# Reading a minibinder interface on a DUF1330 protein

The target, a DUF1330 domain-containing protein: MSTFAVAHLHEVKMGMEIVEYLKRIDATLAPYGGHFVLHGGRYELLEGDWRGDLVAIEFPNRDLARAWYRSDAYQTILPLRTENSIGDVILIDAVPASHIATDVLCG

The starting design, a minibinder of 80 residues: KTAFERLEELLEEILGRVFRANRRPEPFSEAAKAELARMLAEAERMLRDFVRRNPGTKRARYLTEFFAIVKEAVEKARAQ

The predicted pose of the binder on its target:
Amino acid sequence: MSTFAVAHLHEVKMGMEIVEYLKRIDATLAPYGGHFVLHGGRYELLEGDWRGDLVAIEFPNRDLARAWYRSDAYQTILPLRTENSIGDVILIDAVPASHIATDVLCG
Amino acid sequence: KTAFERLEELLEEILGRVFRANRRPEPFSEAAKAELARMLAEAERMLRDFVRRNPGTKRARYLTEFFAIVKEAVEKARAQ
Repeated sequence: MSTFAVAHLHEVKMGMEIVEYLKRIDATLAPYGGHFVLHGGRYELLEGDWRGDLVAIEFPNRDLARAWYRSDAYQTILPLRTENSIGDVILIDAVPASHIATDVLCG
Repeated sequence: KTAFERLEELLEEILGRVFRANRRPEPFSEAAKAELARMLAEAERMLRDFVRRNPGTKRARYLTEFFAIVKEAVEKARAQ
């Protein structure tokens, strides 16, 4: 069951620190099977007020996502992003293939 | 602010404008493209002056690399 690292970045200072982070992050993901599925991109606003960027990285499972986040390689570049952005990052599991919308009502 | 700080901040502003505009469904307006071109030309002039005054320094190499990245981003944005 896939796990996603999801970031909602409200503000980003687009300096060389973020550029370096972007140049180095793919190499940190590869050993853990991570890959981008959303990395910013052009969006159409349908409802409400959306600002900032949405990033989603898919991992094969939660253990690999955690190992990536805690890895020496990622932790080394992490301050380049955290010190130059404002946002929230979570790990969240995919739903199973059998999921139906009302499943959320049952806990 | 130092000459280094002023140029770094201008490059950050240019790149930030491109980055934020890439999140919108509409393409850049012609006015926005013209403003980016003006800002990039100013940054290029500031870079040439900085490199002339600080030849072979780590700061000059840093700003030169940053400018190249920002220039490429602006060129890609203008082509959409």

The site had two main parts. One was a largely nonpolar patch around target Met14, Gly15, Met16 and Val19, with Lys23 at its edge, which met binder helices 1 and 3. The other was a more polar region formed by target Arg42, Tyr43 and Asp53, which met the end of binder helix 1 and the loop after it.

All structures and effects on binding described here were computed, not measured, and reflect how a structure prediction model judged the interface. Each step applied several substitutions to the running best, and they were carried forward only if the variant ranked higher.

## The binder loop and its flanking helices

Step 1 combined L10Y with P25I and was predicted to be neutral, so the starting design remained the running best. Binder position 10, in helix 1, made no consistent contact as either leucine or tyrosine. In the loop, Pro25 had hydrogen-bonded through its backbone to target Arg42, whereas Ile25 lay against target Arg42, Tyr43 and Glu44. The added packing may have offset the lost bond.

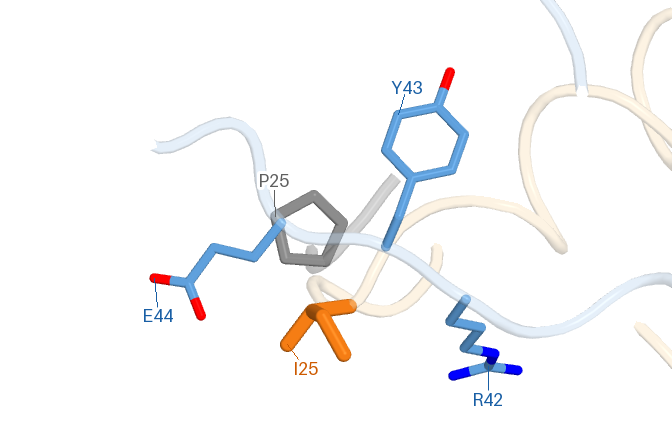
P25I beside target Arg42, Tyr43 and Glu44, with the old side chain in gray, the new one in orange and target residues in blue. The close-ups each come from a single predicted structure, whose polar contacts are dashed; the description keeps to bonds found in a majority of the models.

In step 2, P25Q and F66L made predicted binding much weaker. Binder Pro25 had bonded to target Arg42, and Phe66 in helix 3 had covered target Gly15 and Met16. The variant could not be placed reliably, leaving its contacts unknown. A flat ring suits the backbone exposed at a glycine, and leucine may have covered it poorly, but either substitution could have been responsible.

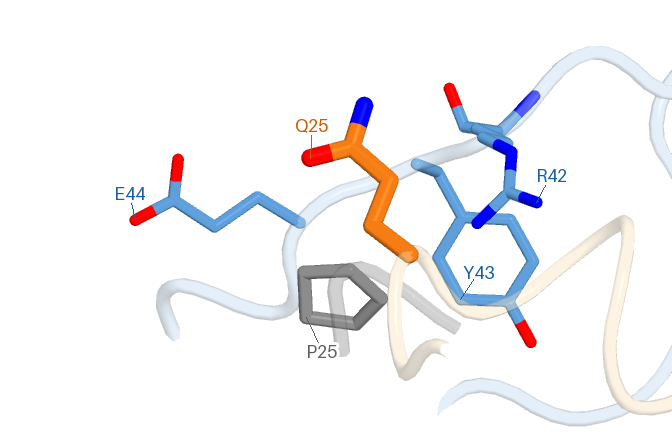
P25Q with target Arg42, Tyr43 and Glu44.

Step 3 introduced P27W, F66V and Q80D, which together were predicted to impair binding. Binder Pro27 and the terminal Gln80 had only grazed target Arg42, so shrinking Phe66 to valine beside target Gly15 and Met16 was a plausible cause. No dependable binding geometry emerged to test that reading.

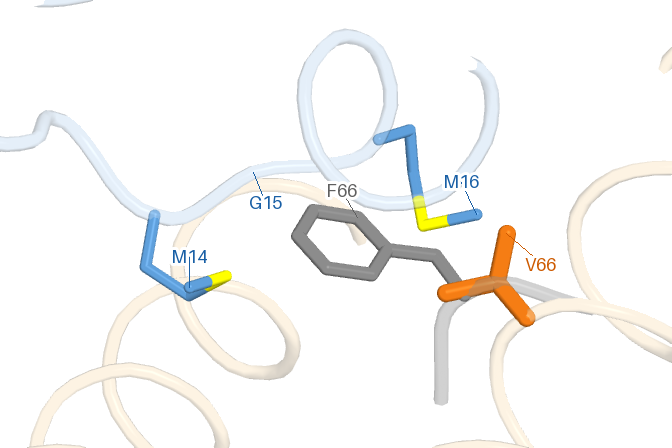
F66V with target Met14, Gly15 and Met16.

With L15D, R23K and E26D in step 4, the modelled interaction became far weaker. In helix 1, Leu15 had rested on target Met14, while Arg23 had engaged target Tyr43 and formed a salt bridge with Asp53. Binder Glu26 had scarcely reached the target. The variant's position was uncertain, but a carboxylate is a poor partner for methionine, and lysine cannot reproduce arginine's spread of hydrogen-bond donors.

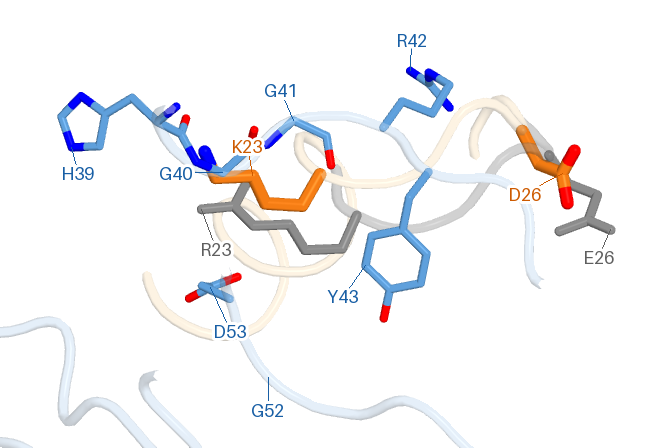
R23K and E26D, overlaid on the earlier design's pose, near target Arg42, Tyr43, Gly52 and Asp53.

Step 5, comprising G16I, Y62I and E65Y, was expected to reduce affinity. Binder Gly16 had only brushed target Met14. On helix 3, Tyr62 and Glu65 had both leaned on target Met16, and Glu65 had paired with target Lys23, a salt bridge that tyrosine cannot make. With no trustworthy model of the new complex, the three effects could not be separated.

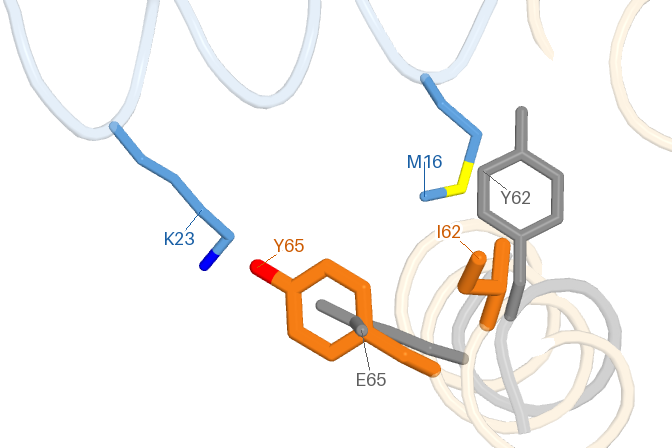
E65Y and Y62I with target Met16 and Lys23.

## Around target Met14 and Asp53

Step 6 brought together F19L, P25I and E26D and was predicted to be deleterious. Phe19 in binder helix 1 had spanned target Val12, Met14 and Asp53, but the smaller leucine reached only Met14. In the loop, Ile25 exchanged the backbone bond to target Arg42 for packing on Glu44, and Asp26 made no lasting contact. Since P25I had been tolerated in step 1, the other two substitutions were likelier causes.

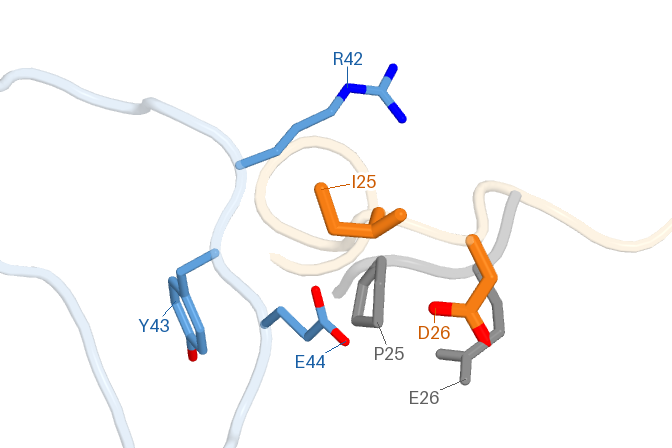
P25I and E26D with target Arg42, Tyr43 and Glu44.

Step 7 brought together F4Y, F19H and P27L, and predicted binding was much stronger, making this the running best. Binder His19 stayed against target Met14 and added a hydrogen bond to Asp53. Histidine offers both a flat ring and polar nitrogens, which suits a position between a methionine and a carboxylate. Binder positions 4 and 27 had little or no contact before or after, so His19 was the likeliest contributor, though it was not tested alone.

The neighboring contacts also shifted. Binder Arg24 and Pro25 gave up backbone bonds to target Arg42 and settled against target Tyr43 and Arg42, respectively, while binder Arg23 lost its packing on Asp53.

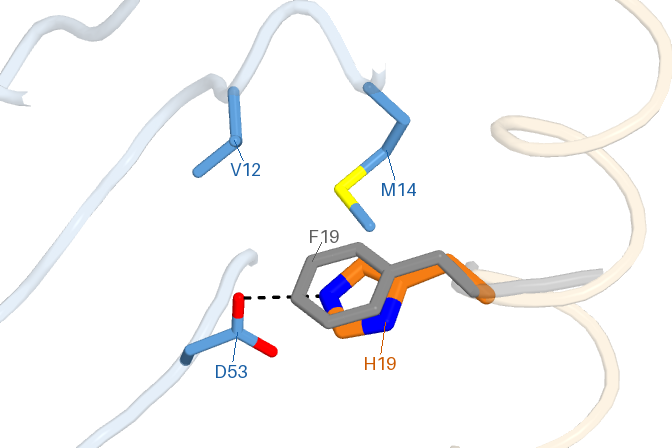
F19H with target Val12, Met14 and Asp53.

E12D and R24L, in step 8, were predicted to impair binding severely. Glu12 in helix 1 had lain along target Lys13 and Gly15, despite the like charge of target Glu17 nearby, and binder Arg24 had rested on target Tyr43. The variant had no convincing placement. Aspartate may have been too short, or leucine a poor replacement for arginine beside an aromatic ring.

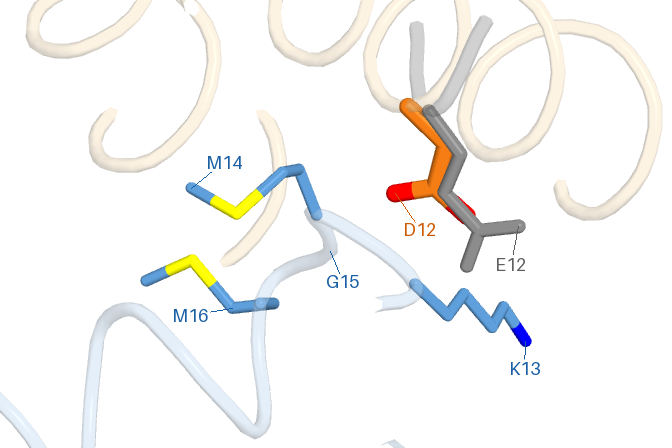
E12D with target Lys13, Met14, Gly15 and Met16.

## The helices over the methionine patch

In step 9, Y62E and I69S were predicted to improve binding, and both joined the running best. On helix 3, Ser69 traded isoleucine's packing on target Met16 and Val19 for a hydrogen bond to Lys23, while Glu62 kept little of tyrosine's contact with Met16. Elsewhere, binder Glu8 reached target Met16, Phe66 reached target Val19, and Asn22 gained a backbone bond with target Arg42. The smaller side chains may have let the binder seat itself better.

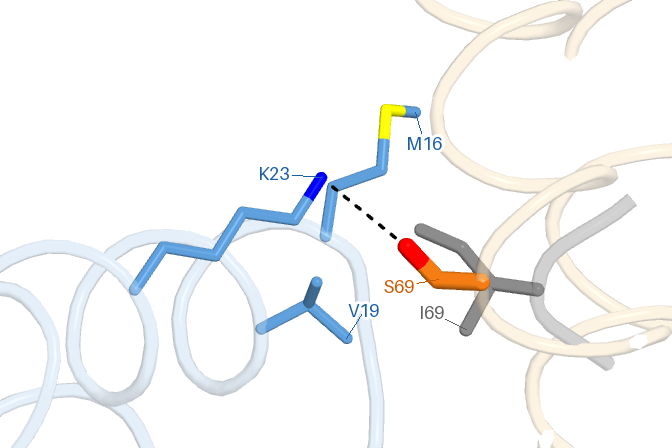
I69S with target Met16, Val19 and Lys23.

Step 10 paired R24D with F66L, and the modelled interaction got much weaker. Binder Phe66 had covered target Gly15, Met16 and Val19, but leucine held only Met16, which binder Glu62 now also contacted. Asp24 lost the contact with target Tyr43, and the backbone bonds from binder Asn22 and Arg23 to target Arg42 and Tyr43 disappeared. Both parts of the site suffered, so neither substitution could be singled out.

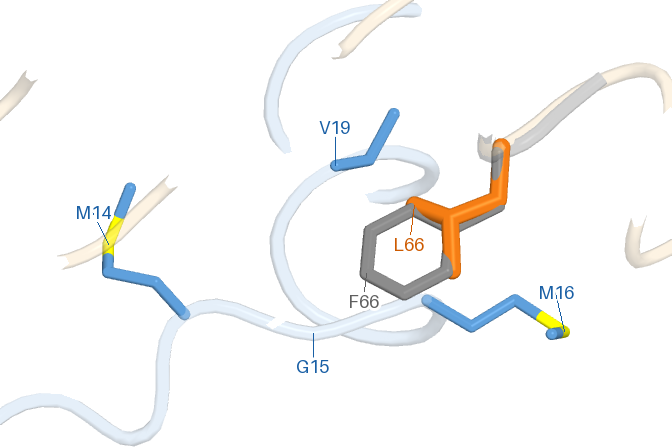
F66L with target Met14, Gly15, Met16 and Val19.

The substitutions of step 11, E8Q and H19N, were expected to reduce affinity sharply. Binder Gln8 removed a like charge near target Glu17 but nearly let go of Met16. Binder Asn19 still touched target Met14, yet made no hydrogen bond to Asp53, suggesting that polarity without histidine's reach and shape was insufficient. New packing by binder Glu62 and Leu63 on target Met16 did not compensate.

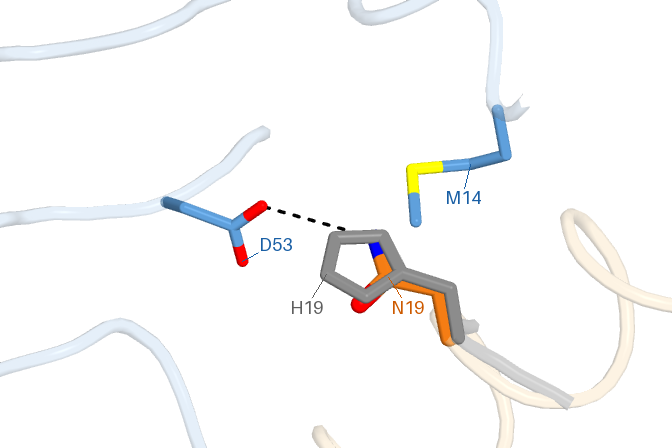
H19N with target Met14 and Asp53.

After E12Q and P25Q in step 12, predicted binding was weaker. Binder Gln12 shed the negative charge near target Glu17 and retained target Lys13, but lost Gly15. In the loop, Gln25 only skimmed the target where proline had packed on Arg42, although binder Glu26 gained a backbone bond to that arginine. The lost packing apparently outweighed these gains.

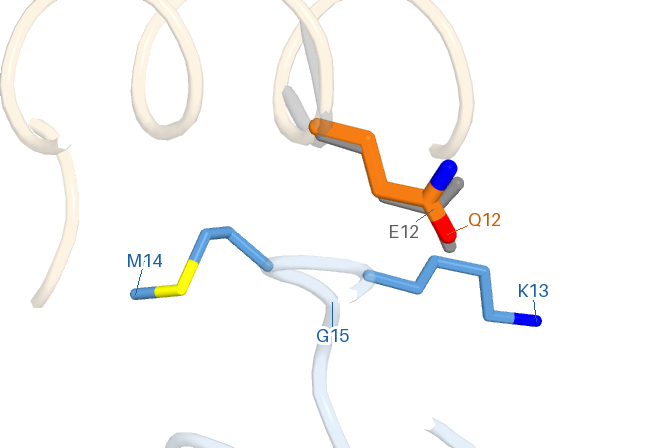
E12Q with target Lys13, Met14 and Gly15.

## Along target Arg42 and Tyr43

Step 13 tested R23I with E26W and was predicted to be strongly deleterious. Binder Ile23 preserved both the backbone bond and the packing with target Tyr43, but lost the contact with Gly52 and the salt bridge to Asp53. Binder Trp26 found target Tyr43, while Asn22 lost its backbone bond with target Arg42. Extra nonpolar contact seemed a poor exchange for these polar links.

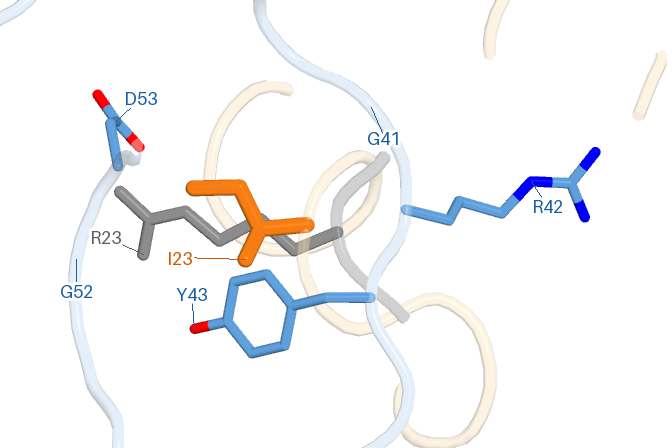
R23I with target Gly41, Arg42, Tyr43, Gly52 and Asp53.

Step 14 tested F28P with A32E and was expected to enhance affinity, so it became the running best. Binder Pro28 only grazed target Arg42, and Glu32 in helix 2 had no steady contact, like the two residues they replaced. However, binder Ala21, Arg24 and Glu26 all gained backbone hydrogen bonds to Arg42, as Pro25 stopped packing on it. Proline restricts the backbone and may have shaped the loop around the arginine, though Glu32 could also have contributed.

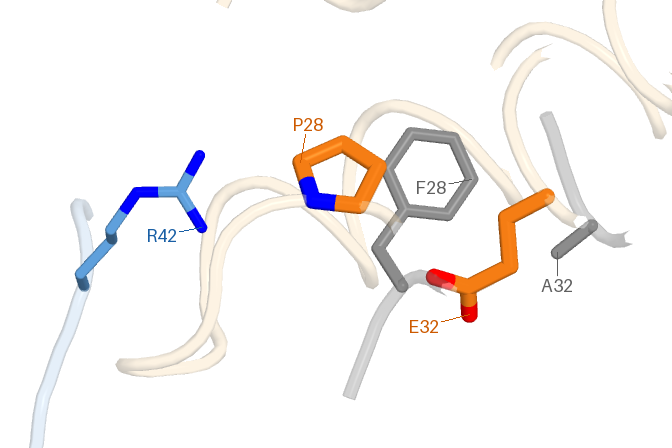
F28P and A32E with target Arg42.

In step 15, R24P and L63I greatly weakened the modelled interaction. Binder Pro24 lay against target Tyr43 instead of bonding to Arg42, and Ile63 in helix 3 largely withdrew from target Met16. Binder Asn22 and Arg23 lost their backbone pairing with the target, and Arg23 also stopped packing on Tyr43. A proline so close to these residues may have distorted the end of helix 1.

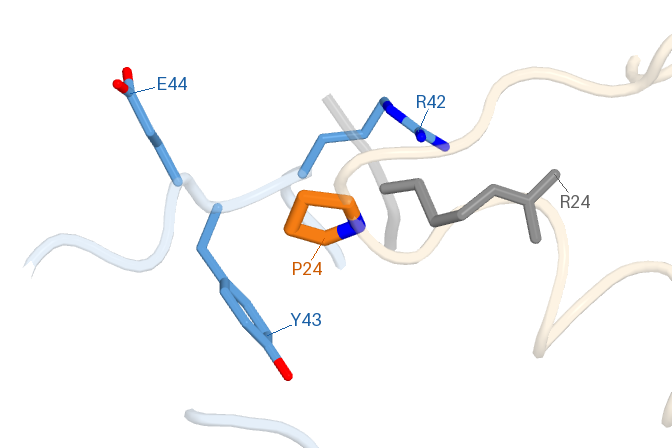
R24P with target Arg42, Tyr43 and Glu44.

A21D and Q80E, in step 16, were predicted to impair binding. Binder Asp21 kept alanine's backbone bond to target Arg42, but Glu80 lost the hydrogen bond that glutamine had made to it. The backbone bonds from binder Asn22 and Glu26 to Arg42 also went. Neither new acid formed a salt bridge, suggesting that geometry mattered more here than simply supplying opposite charge.

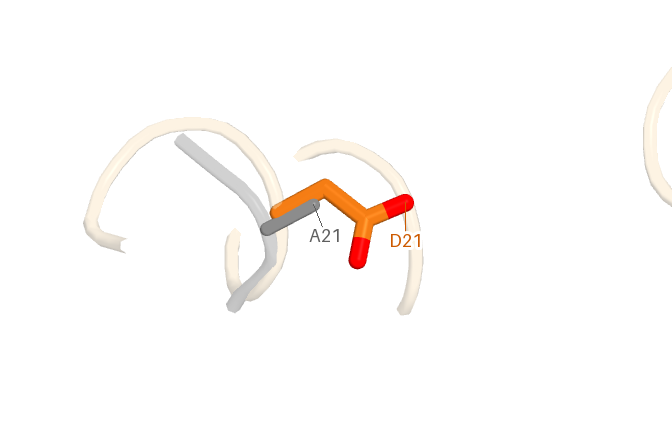
A21D on the binder, with no target residue near enough to be drawn.

With F66R and Q80K in step 17, predicted binding was far weaker. The first replaced the binder's ring over target Gly15, Met16 and Val19 with a charged chain, and the second put a positive charge where glutamine had bonded to target Arg42. Either mismatch could have mattered, but the complex was too uncertain to reveal new contacts.

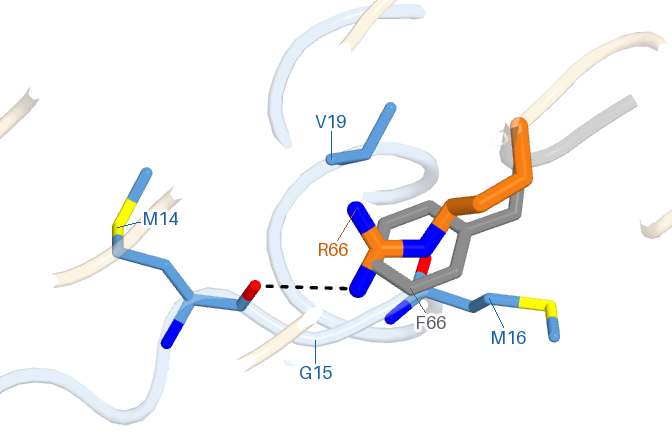
F66R with target Met14, Gly15, Met16 and Val19.

## The whole interface

The best design overall came from step 14: KTAYERLEELLEEILGRVHRANRRPELPSEAEKAELARMLAEAERMLRDFVRRNPGTKRARELTEFFASVKEAVEKARAQ

It carried F4Y, F19H and P27L from step 7, Y62E and I69S from step 9, and F28P and A32E from step 14. Its interface was modelled with confidence, and its predicted binding was much stronger than that of the starting design.

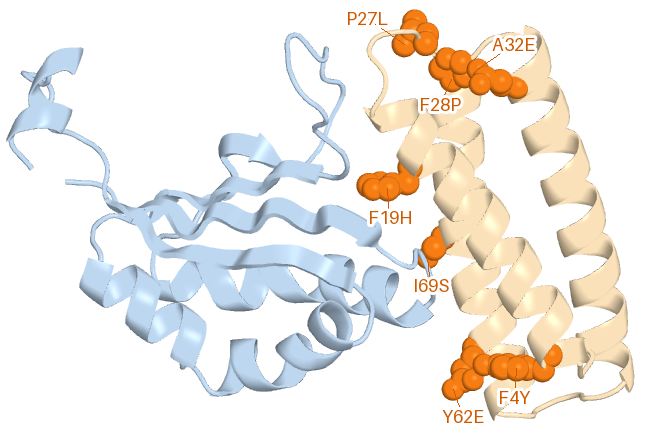
The final complex, with the target in pale blue, the binder in pale orange and side chains that differ from the start as orange spheres.

On the nonpolar patch, the predictions favored an aromatic ring at binder position 66, spanning target Gly15, Met16 and Val19. Every variant that replaced Phe66 ranked lower, although each carried other substitutions too. Binder Tyr4, Glu8, Glu62 and Leu63 completed the packing around target Met16, while Leu15 covered target Met14 and Glu12 met target Gly15. At the edge, the binder's small, polar Ser69 bonded to target Lys23.

In the polar region, they favored histidine at binder position 19, linking target Met14 and Asp53, and arginine at position 23 for the salt bridge to Asp53. Much of the rest was backbone: binder Asn22 and Arg23 paired with target Arg42 and Tyr43, and binder positions 21, 24 and 26 bonded to Arg42, with Pro28 nearby and Gln80 adding a hydrogen bond.

The predictions argued against a smaller or charged side chain at binder position 66, an acid at 15, and leucine, aspartate or proline in place of Arg24. Variants that neutralized the binder glutamates near target Glu17, or added acids at binder positions 21 and 80, also ranked lower. The favored designs kept the methionine patch covered and the binder backbone aligned along target Arg42 and Tyr43.